The target is a C2H2-type domain-containing protein from the TACK group.

Target sequence: MPKSRIDKEEISKLIEEKAKEREVDLFIREILEVEQEMFEIEHPGDSAPGKSAFDKFTSTATVHDKIVERKLLLQMMEEIGGPEAIKKLEEARKRQSKTAEKAPQNESRQKLESPLLHIYECAECDFRSSPGKKFELDEHQMETGHSGYKELFL

Starting minibinder sequence: MSARERDRRARQALRDYRQTMDEIFDEYQQRFEESGGDEEAQEEILREFADLRQEALDRFLAALQ

Backbone model:
Amino acid sequence: MPKSRIDKEEISKLIEEKAKEREVDLFIREILEVEQEMFEIEHPGDSAPGKSAFDKFTSTATVHDKIVERKLLLQMMEEIGGPEAIKKLEEARKRQSKTAEKAPQNESRQKLESPLLHIYECAECDFRSSPGKKFELDEHQMETGHSGYKELFL
Amino acid sequence: MSARERDRRARQALRDYRQTMDEIFDEYQQRFEESGGDEEAQEEILREFADLRQEALDRFLAALQ
């Protein structure tokens, strides 16, 4: 009994599902890159001590533009991959955070005392950012209209 | 319209937006440096930058519809 008709549909579905998986993975990478770019704007390293005055005056606007870009990328990814893609992104964020924590013991102690890893807490509700990611507070304020925050040290 | 076609349009709109913002940023960064600390000129440059940024953002969001 030939199965060629059913096999064609199964193969086509597998190809399409693989293509969706690859596209979701590309979105995740691009989202994480945008998040890293925002983090770097908020935490300029010593290797860039000559940040221009224009960069300083425009950095908030630049971060806000990247928040919009990230929102688009999230929407496109969820449209293709559904709630499972969101879960995959959150797992990738956790892996990225764990990799950063694999620093030497001395560096681990220094990170615990570093002001670069503040938590940003909304003054009007119980929202809290991830450590060191002020752009998450900025996004919260853009979405809610809330204002004000305080910094909590890690 | 298929999800793939919508995705292609969104990615193209995003590329166009990034291109526009890179060009505006480079031009206005140059003009800001050339102003030599003139506060009135700097305020004008930043105001023009903000206007052009908003126009580019509006076009980008419109292209997503």

None of these binders was made or assayed, so every structure and binding effect described here is a prediction.

Trial 1 introduces F32I/L46Y and scores far below the starting design, which remains the incumbent, or best design so far. The binder's Phe32, on helix 1, and Leu46, on helix 2, both lie against target Phe54 and Phe57, with Phe32 also reaching Ala53. The variant cannot be placed reliably, so its contacts are unknown. Losing one ring while adding a bulkier side chain nearby may spoil the fit to this aromatic patch.

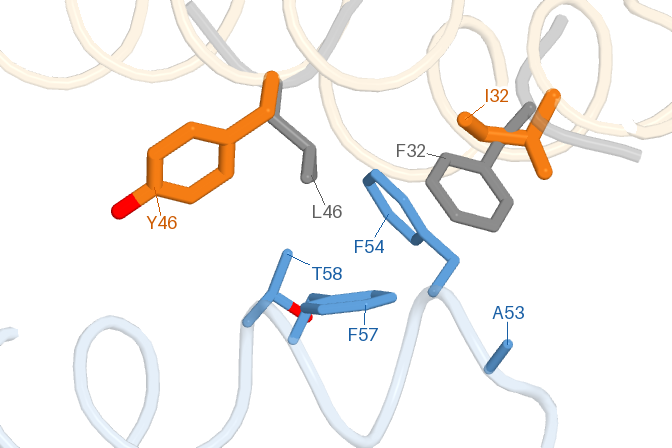
L46Y/F32I laid onto the earlier design's pose near target Phe54 and Phe57, with old side chains gray, new ones orange and target residues blue. Here and below, any dashes link polar atoms that lie close in one sampled model; the text goes by what most predictions agree on, which may be fewer bonds.

Trial 2, D7F/A10Y, scores level with the incumbent and is not kept. On binder helix 1, Asp7 touches target Ile80 but sits near the like charge of Glu23, whereas Phe7 lies against target Leu26 and Phe27. Tyr10 retains the alanine's contact with target Met76 and adds Leu73. These greasier contacts bring no net gain, and binder Gln29 loses its hydrogen bond to target Asp55.

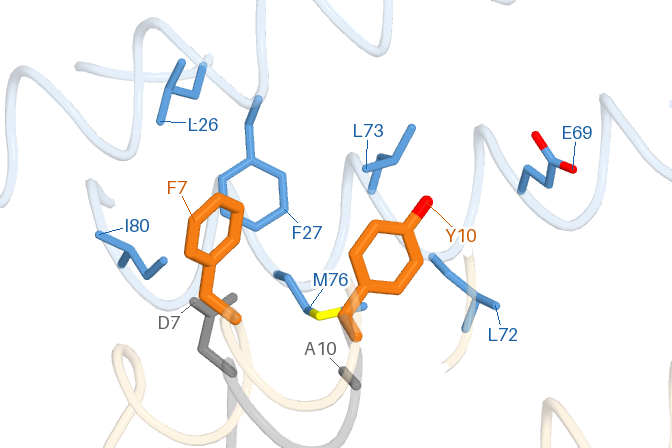
D7F/A10Y beside target Leu26, Phe27, Leu73 and Met76.

In trial 3, D7N/L14V leaves predicted affinity essentially unchanged, and the incumbent stands. The binder's neutral Asn7 nestles against target Phe27, Met76 and Ile80 and hydrogen-bonds to the Met76 backbone. Its shorter Val14, however, touches only target Glu69, where leucine also reached Leu73. A gain at one site may cancel a loss at the other, although the salt bridges of binder Arg18 also rearrange.

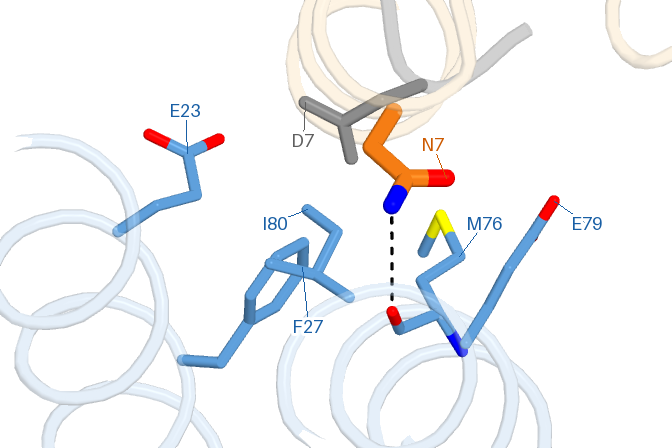
D7N among target Glu23, Phe27, Met76 and Ile80.

The substitutions of trial 4, R18Q/F32L/L64I, come out behind in the prediction. In the incumbent, binder Arg18 forms salt bridges with target Glu30 and Glu69, which uncharged glutamine cannot reproduce. The other changes remove the binder's Phe32 ring from the aromatic patch and reshape Leu64, its helix 2 contact with target Leu72. No dependable pose emerges, and any of the three could be responsible.

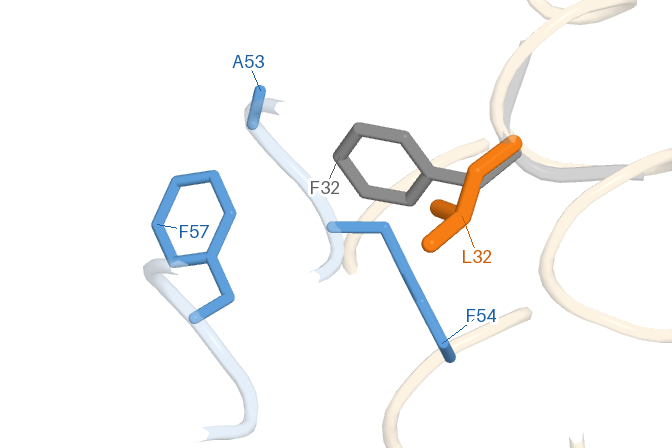
F32L laid onto the earlier design's pose, with target Ala53, Phe54 and Phe57.

Trial 5 tests R18M/Y28F, which is predicted to bind more weakly. Methionine keeps much of the length of binder Arg18 but has no charge to offer target Glu30 and Glu69. Binder Tyr28, which rests on target Phe54, loses only its hydroxyl. The lost charge seems the likelier cause, though the variant's placement is too uncertain to show this.

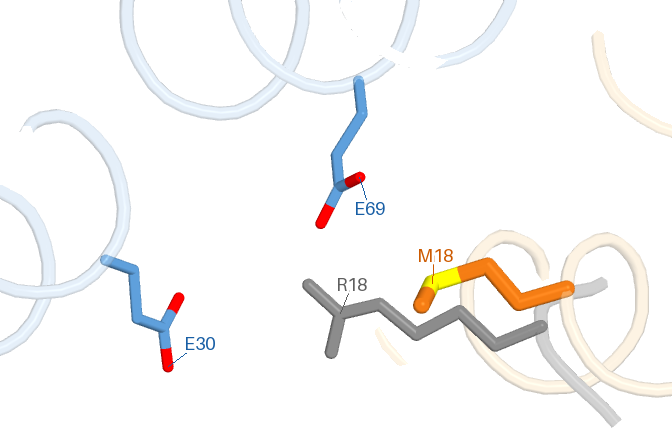
R18M with target Glu30 and Glu69.

R11Q/L64R, in trial 6, is expected to reduce affinity. It removes the charge that pairs binder Arg11 with target Glu23, and puts a charge where binder Leu64 meets the nonpolar target Leu72. Both are plausible mismatches, but the model settles on no clear binding mode.

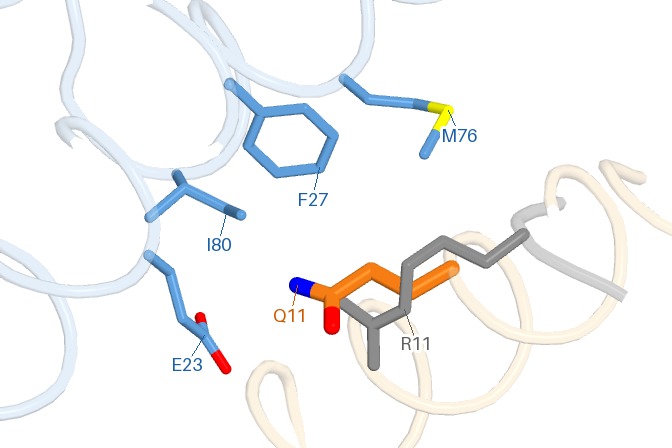
R11Q near target Glu23, Phe27 and Met76.

Trial 7 combines Q29M/F32D/F49M and scores below the incumbent. Binder Gln29 hydrogen-bonds to target Ser52 and Asp55, a role methionine is poorly equipped to fill. The binder's Phe32 and Phe49 both contact target Phe54, and their rings give way to a carboxylate and a flexible chain. The new pose is unresolved, but aspartate is a poor chemical match for an aromatic surface.

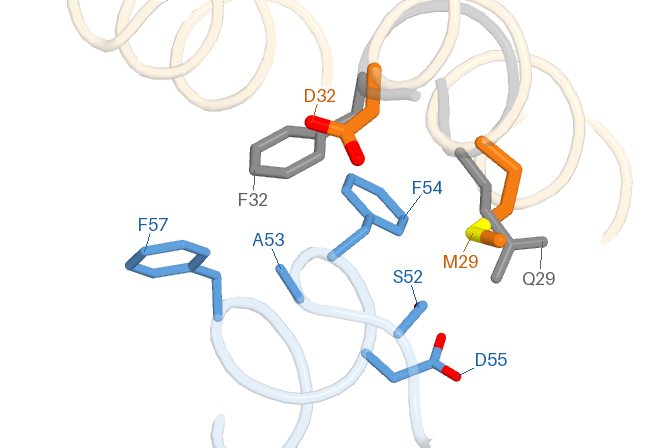
Q29M/F32D laid onto the earlier design's pose, with target Ser52, Phe54, Asp55 and Phe57.

In trial 8, D7V/Q29H is predicted to bind much more tightly and becomes the incumbent. Binder Val7 removes the negative charge beside target Glu23 and fits against Phe27, Met76 and Ile80. Binder His29 preserves the hydrogen bond to target Ser52 and the contact with Phe54, but not the bond to Asp55. A compact nonpolar residue appears to suit position 7. Charge removal alone may not explain the gain, since the phenylalanine and asparagine variants also achieved it, and His29 may share the credit.

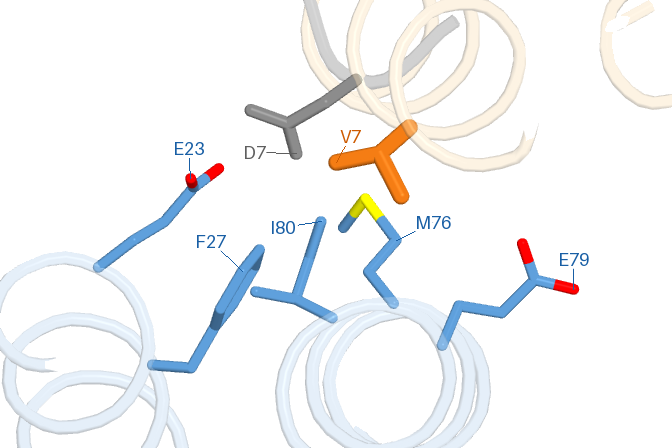
D7V among target Glu23, Phe27, Met76 and Ile80.

Trial 9, R11A/R53V, comes out far behind the new incumbent in the prediction. By now binder Arg11 lies along target Phe27 and Met76. On helix 2, binder Arg53 contacts target Ala61, hydrogen-bonds to its backbone and forms a salt bridge with Asp65. Alanine and valine supply neither the reach nor the charge, which probably explains why no convincing complex is found.

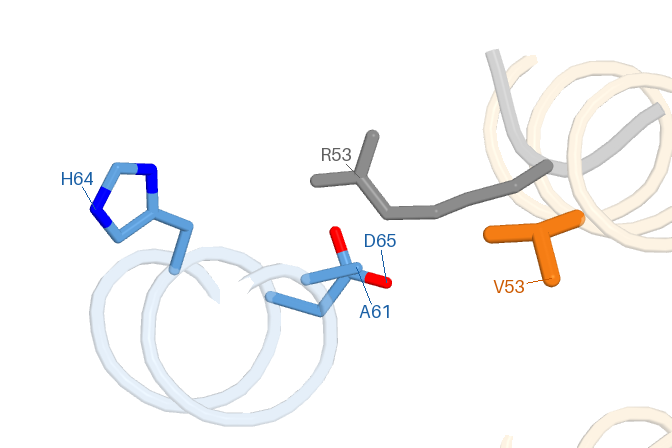
R53V with target Ala61, His64 and Asp65.

With R6I/L64Y, trial 10 is expected to reduce affinity. Binder Arg6 gives up its salt bridge with target Glu79, and isoleucine finds no lasting partner. Binder Tyr64 keeps target Leu72, adds Met76 and hydrogen-bonds to Gln75. Elsewhere, the binder's Tyr17 loses its hydrogen bond to target Asp65 and its Arg53 loses the one to Ala61, so the local gains may come at a cost to the wider fit.

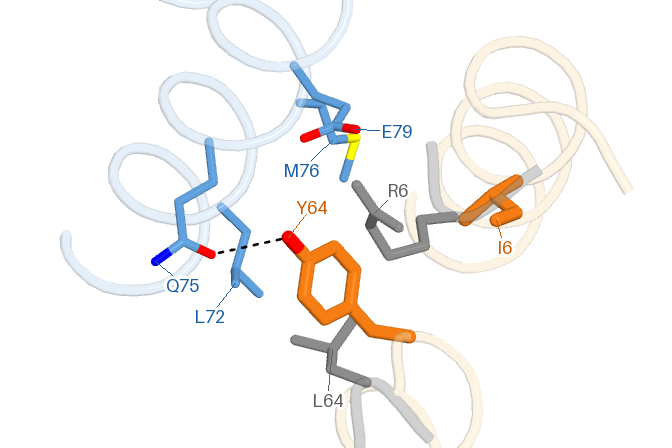
L64Y/R6I with target Leu72, Gln75, Met76 and Glu79.

Trial 11 makes Y28I/L46S and scores below the incumbent. Binder Ile28 still touches target Phe54, as tyrosine did. The small, polar Ser46 retains only target Phe57, and binder Phe49 also slips off Phe54. Thinner coverage of that ring is a reasonable explanation, pointing more toward position 46 than 28.

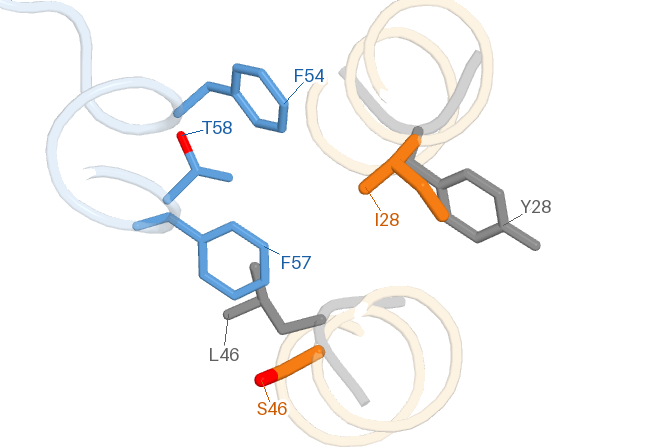
L46S/Y28I beside target Phe54, Phe57 and Thr58.

A10K/F25R/L61F, in trial 12, is expected to enhance affinity and is carried forward. Binder Lys10 keeps the alanine's current contacts with target Leu72 and Met76, while its amine reaches Glu79. Binder Arg25 trades the phenylalanine's contact with target Phe54 for a salt bridge with Asp65. On helix 2, Phe61 settles against target Val68, which leucine only grazed. Added positive charge suits these acidic residues and the larger ring seems to close a gap, but the contributions cannot be separated.

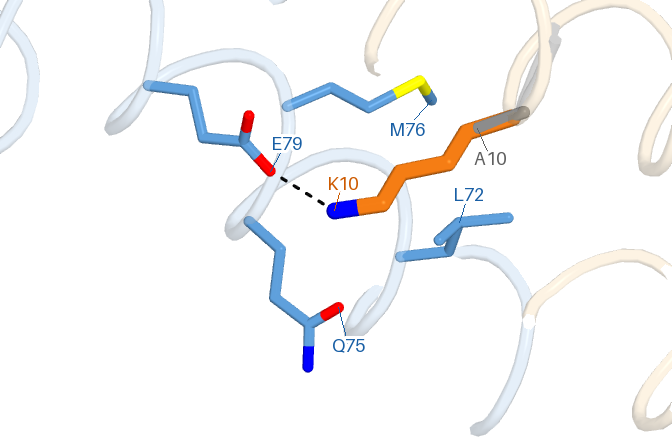
A10K with target Leu72, Met76 and Glu79, the old binder laid onto the new pose.

Trial 13 introduces R4W/Y17F, scores above the incumbent and replaces it. Near the start of binder helix 1, Arg4 only brushes target Glu23. Trp4 spreads across target Glu16, Ala19, Lys20, Glu23 and Ile80, and hydrogen-bonds to Glu16. Binder Phe17 stays against target Asp65 without the tyrosine's hydrogen bond, while binder Arg11 regains a salt bridge with Glu23. The broad indole contact is the likelier source of the gain, as even charged residues offer carbon chains to pack against, though it is not tested alone.

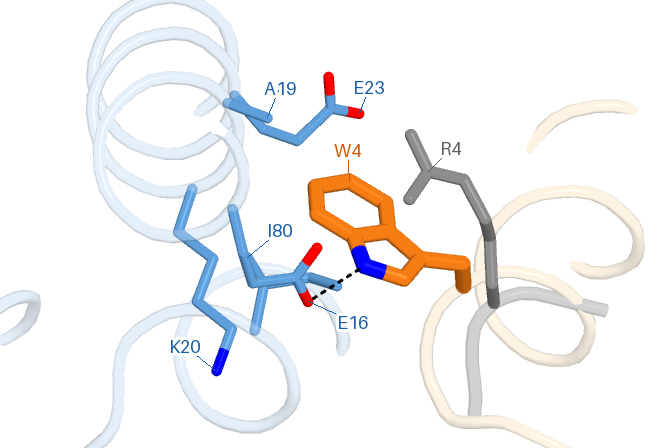
R4W against target Glu16, Ala19, Lys20, Glu23 and Ile80.

In trial 14, R11A/R18A is predicted to bind more weakly. In the incumbent, binder Arg11 pairs with target Glu23 and Glu30 while covering Phe27 and Met76, and binder Arg18 pairs with Glu30 and Glu69. Ala11 scarcely reaches Met76, and Ala18 makes no persistent contact. As earlier replacements also suggested, this acidic stretch of the target seems to need long, positive side chains.

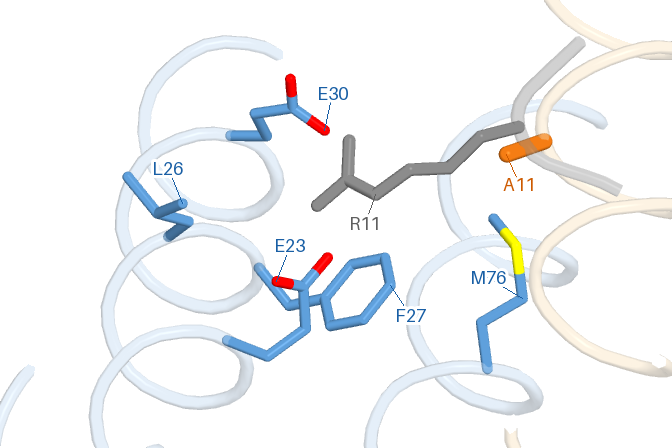
R11A with target Glu23, Phe27, Glu30 and Met76.

Trial 15, K10F/L57W, comes out even in the prediction and is not adopted. Binder Phe10 exchanges the lysine's salt bridge with target Glu79 for added contacts with Phe27 and Leu73. On helix 2, where Leu57 hardly met target Asp65, Trp57 hydrogen-bonds to it and lies against Val68 and Leu72. The binder shifts, however, and its Arg11, Leu14 and Phe17 each lose packing. The added bulk appears to redistribute contact without improving it.

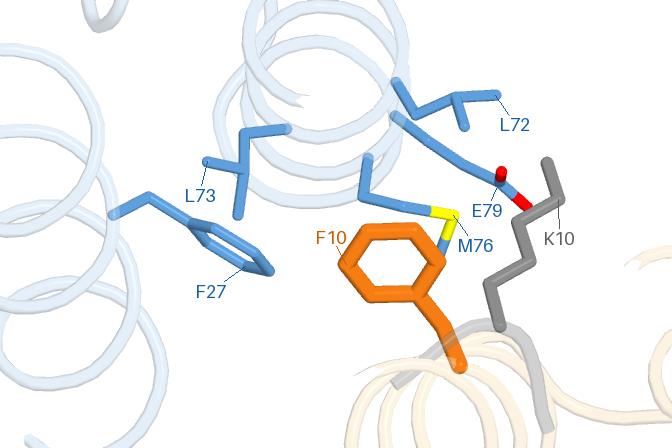
K10F among target Phe27, Leu72, Leu73, Met76 and Glu79.

For R6L/Y28L/F49K, trial 16 predicts little change in affinity, so the incumbent stays. Binder Leu6 forfeits the salt bridge with target Glu79, while Leu28 still contacts target Phe54. Binder Lys49 leaves Phe54, keeps Thr58, and reaches the target's terminal Leu154, hydrogen-bonding to its backbone. New salt bridges, from binder Arg25 to target Asp55 and binder Asp51 to target Arg128, may offset the losses. Arg6 therefore looks dispensable, at least with Lys10 available to Glu79.

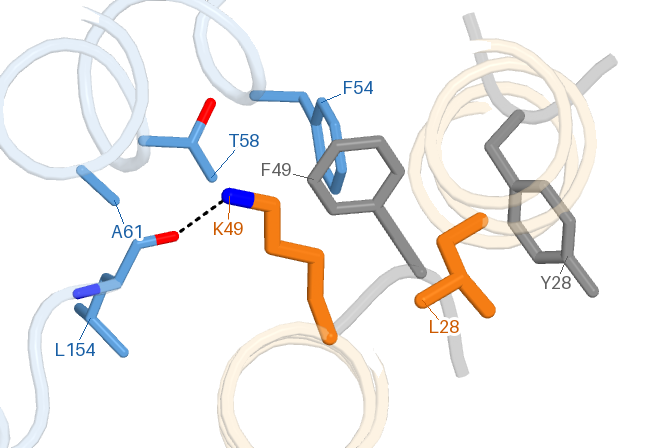
F49K/Y28L with target Phe54, Thr58 and Leu154.

Trial 17 applies V7M/R18L/R53V and comes out behind in the prediction. Binder Met7 retains the valine's contacts and adds target Glu23. Binder Leu18 touches target Glu69 but cannot form the arginine's salt bridges, and Val53 loses hold of target Ala61 and Asp65. The pose moves, taking binder Phe61 off target Val68. The missing arginines are the probable cause, consistent with earlier trials at both positions.

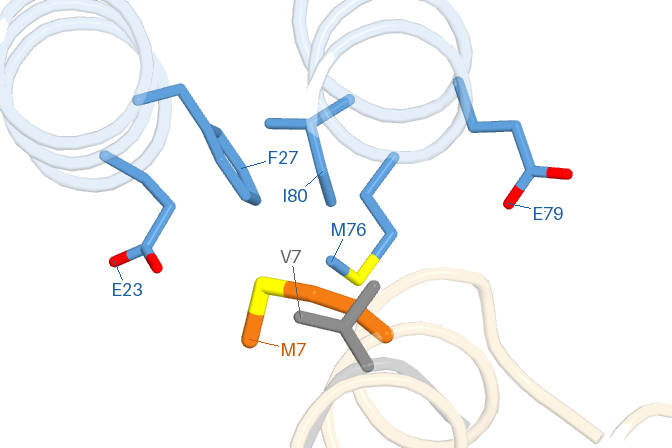
V7M among target Glu23, Phe27, Met76 and Ile80.

Trial 18, Y28F/D58N, scores on a par with the incumbent and is not retained. Binder Phe28 rests on target Phe54 just as tyrosine does, and binder position 58, on helix 2, has no stable target contact as either residue. The tyrosine hydroxyl thus appears unimportant, which supports attributing the decline in trial 5 to R18M.

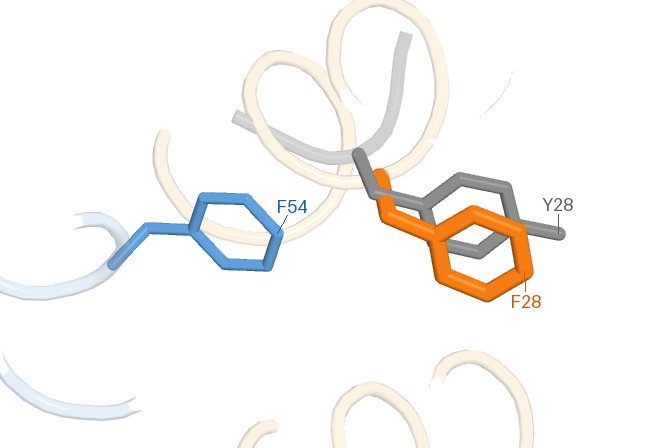
Y28F beside target Phe54.

The best design overall is that of trial 13. It carries R4W/D7V/A10K/Y17F/F25R/Q29H/L61F, has a confidently modelled interface, and is predicted to bind much more tightly than the starting design.

Final sequence: MSAWERVRRKRQALRDFRQTMDEIRDEYHQRFEESGGDEEAQEEILREFADLRQEALDRFFAALQ

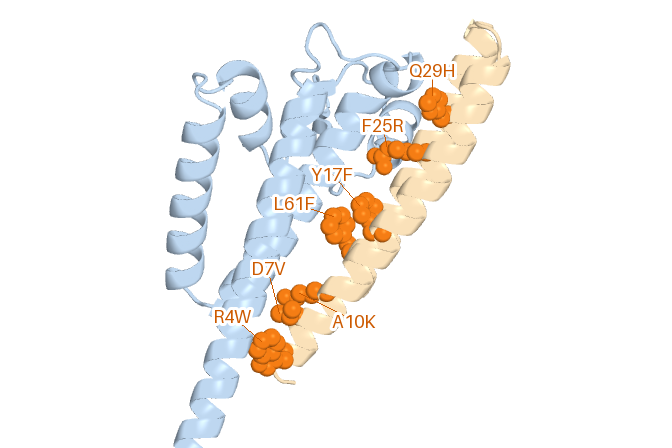
The whole final complex, with the target pale blue, the binder pale orange and the side chains that differ from the start as orange spheres.

The predictions favor a binder that covers the target's nonpolar patches while offering positive charge to the acidic residues around them. Since substitutions were always made in groups, preferences at single positions are inferences. Binder Arg11, Arg18 and Arg53 appear central, pairing with target Glu23, Glu30, Glu69 and Asp65, and every variant lacking one of them scores below its incumbent. Lys10 and Arg25 extend this pattern to target Glu79 and Asp65.

For packing, the predictions favor a broad aromatic side chain at binder position 4, against the target helix bearing Glu16 and Ala19, and a compact nonpolar one at position 7, against target Phe27, Met76 and Ile80. They also favor binder Phe32 and Leu46 on target Phe54 and Phe57, with Phe61 and Leu64 on target Val68 and Leu72. His29, which bonds to target Ser52, accompanies the largest gain, while binder positions 6, 28, 49 and 58 tolerate some change. The modelled results argue against placing an acid near target Glu23, neutralizing the central arginines, altering the binder's Phe32, Leu46 or Leu64, and adding bulk that displaces existing contacts.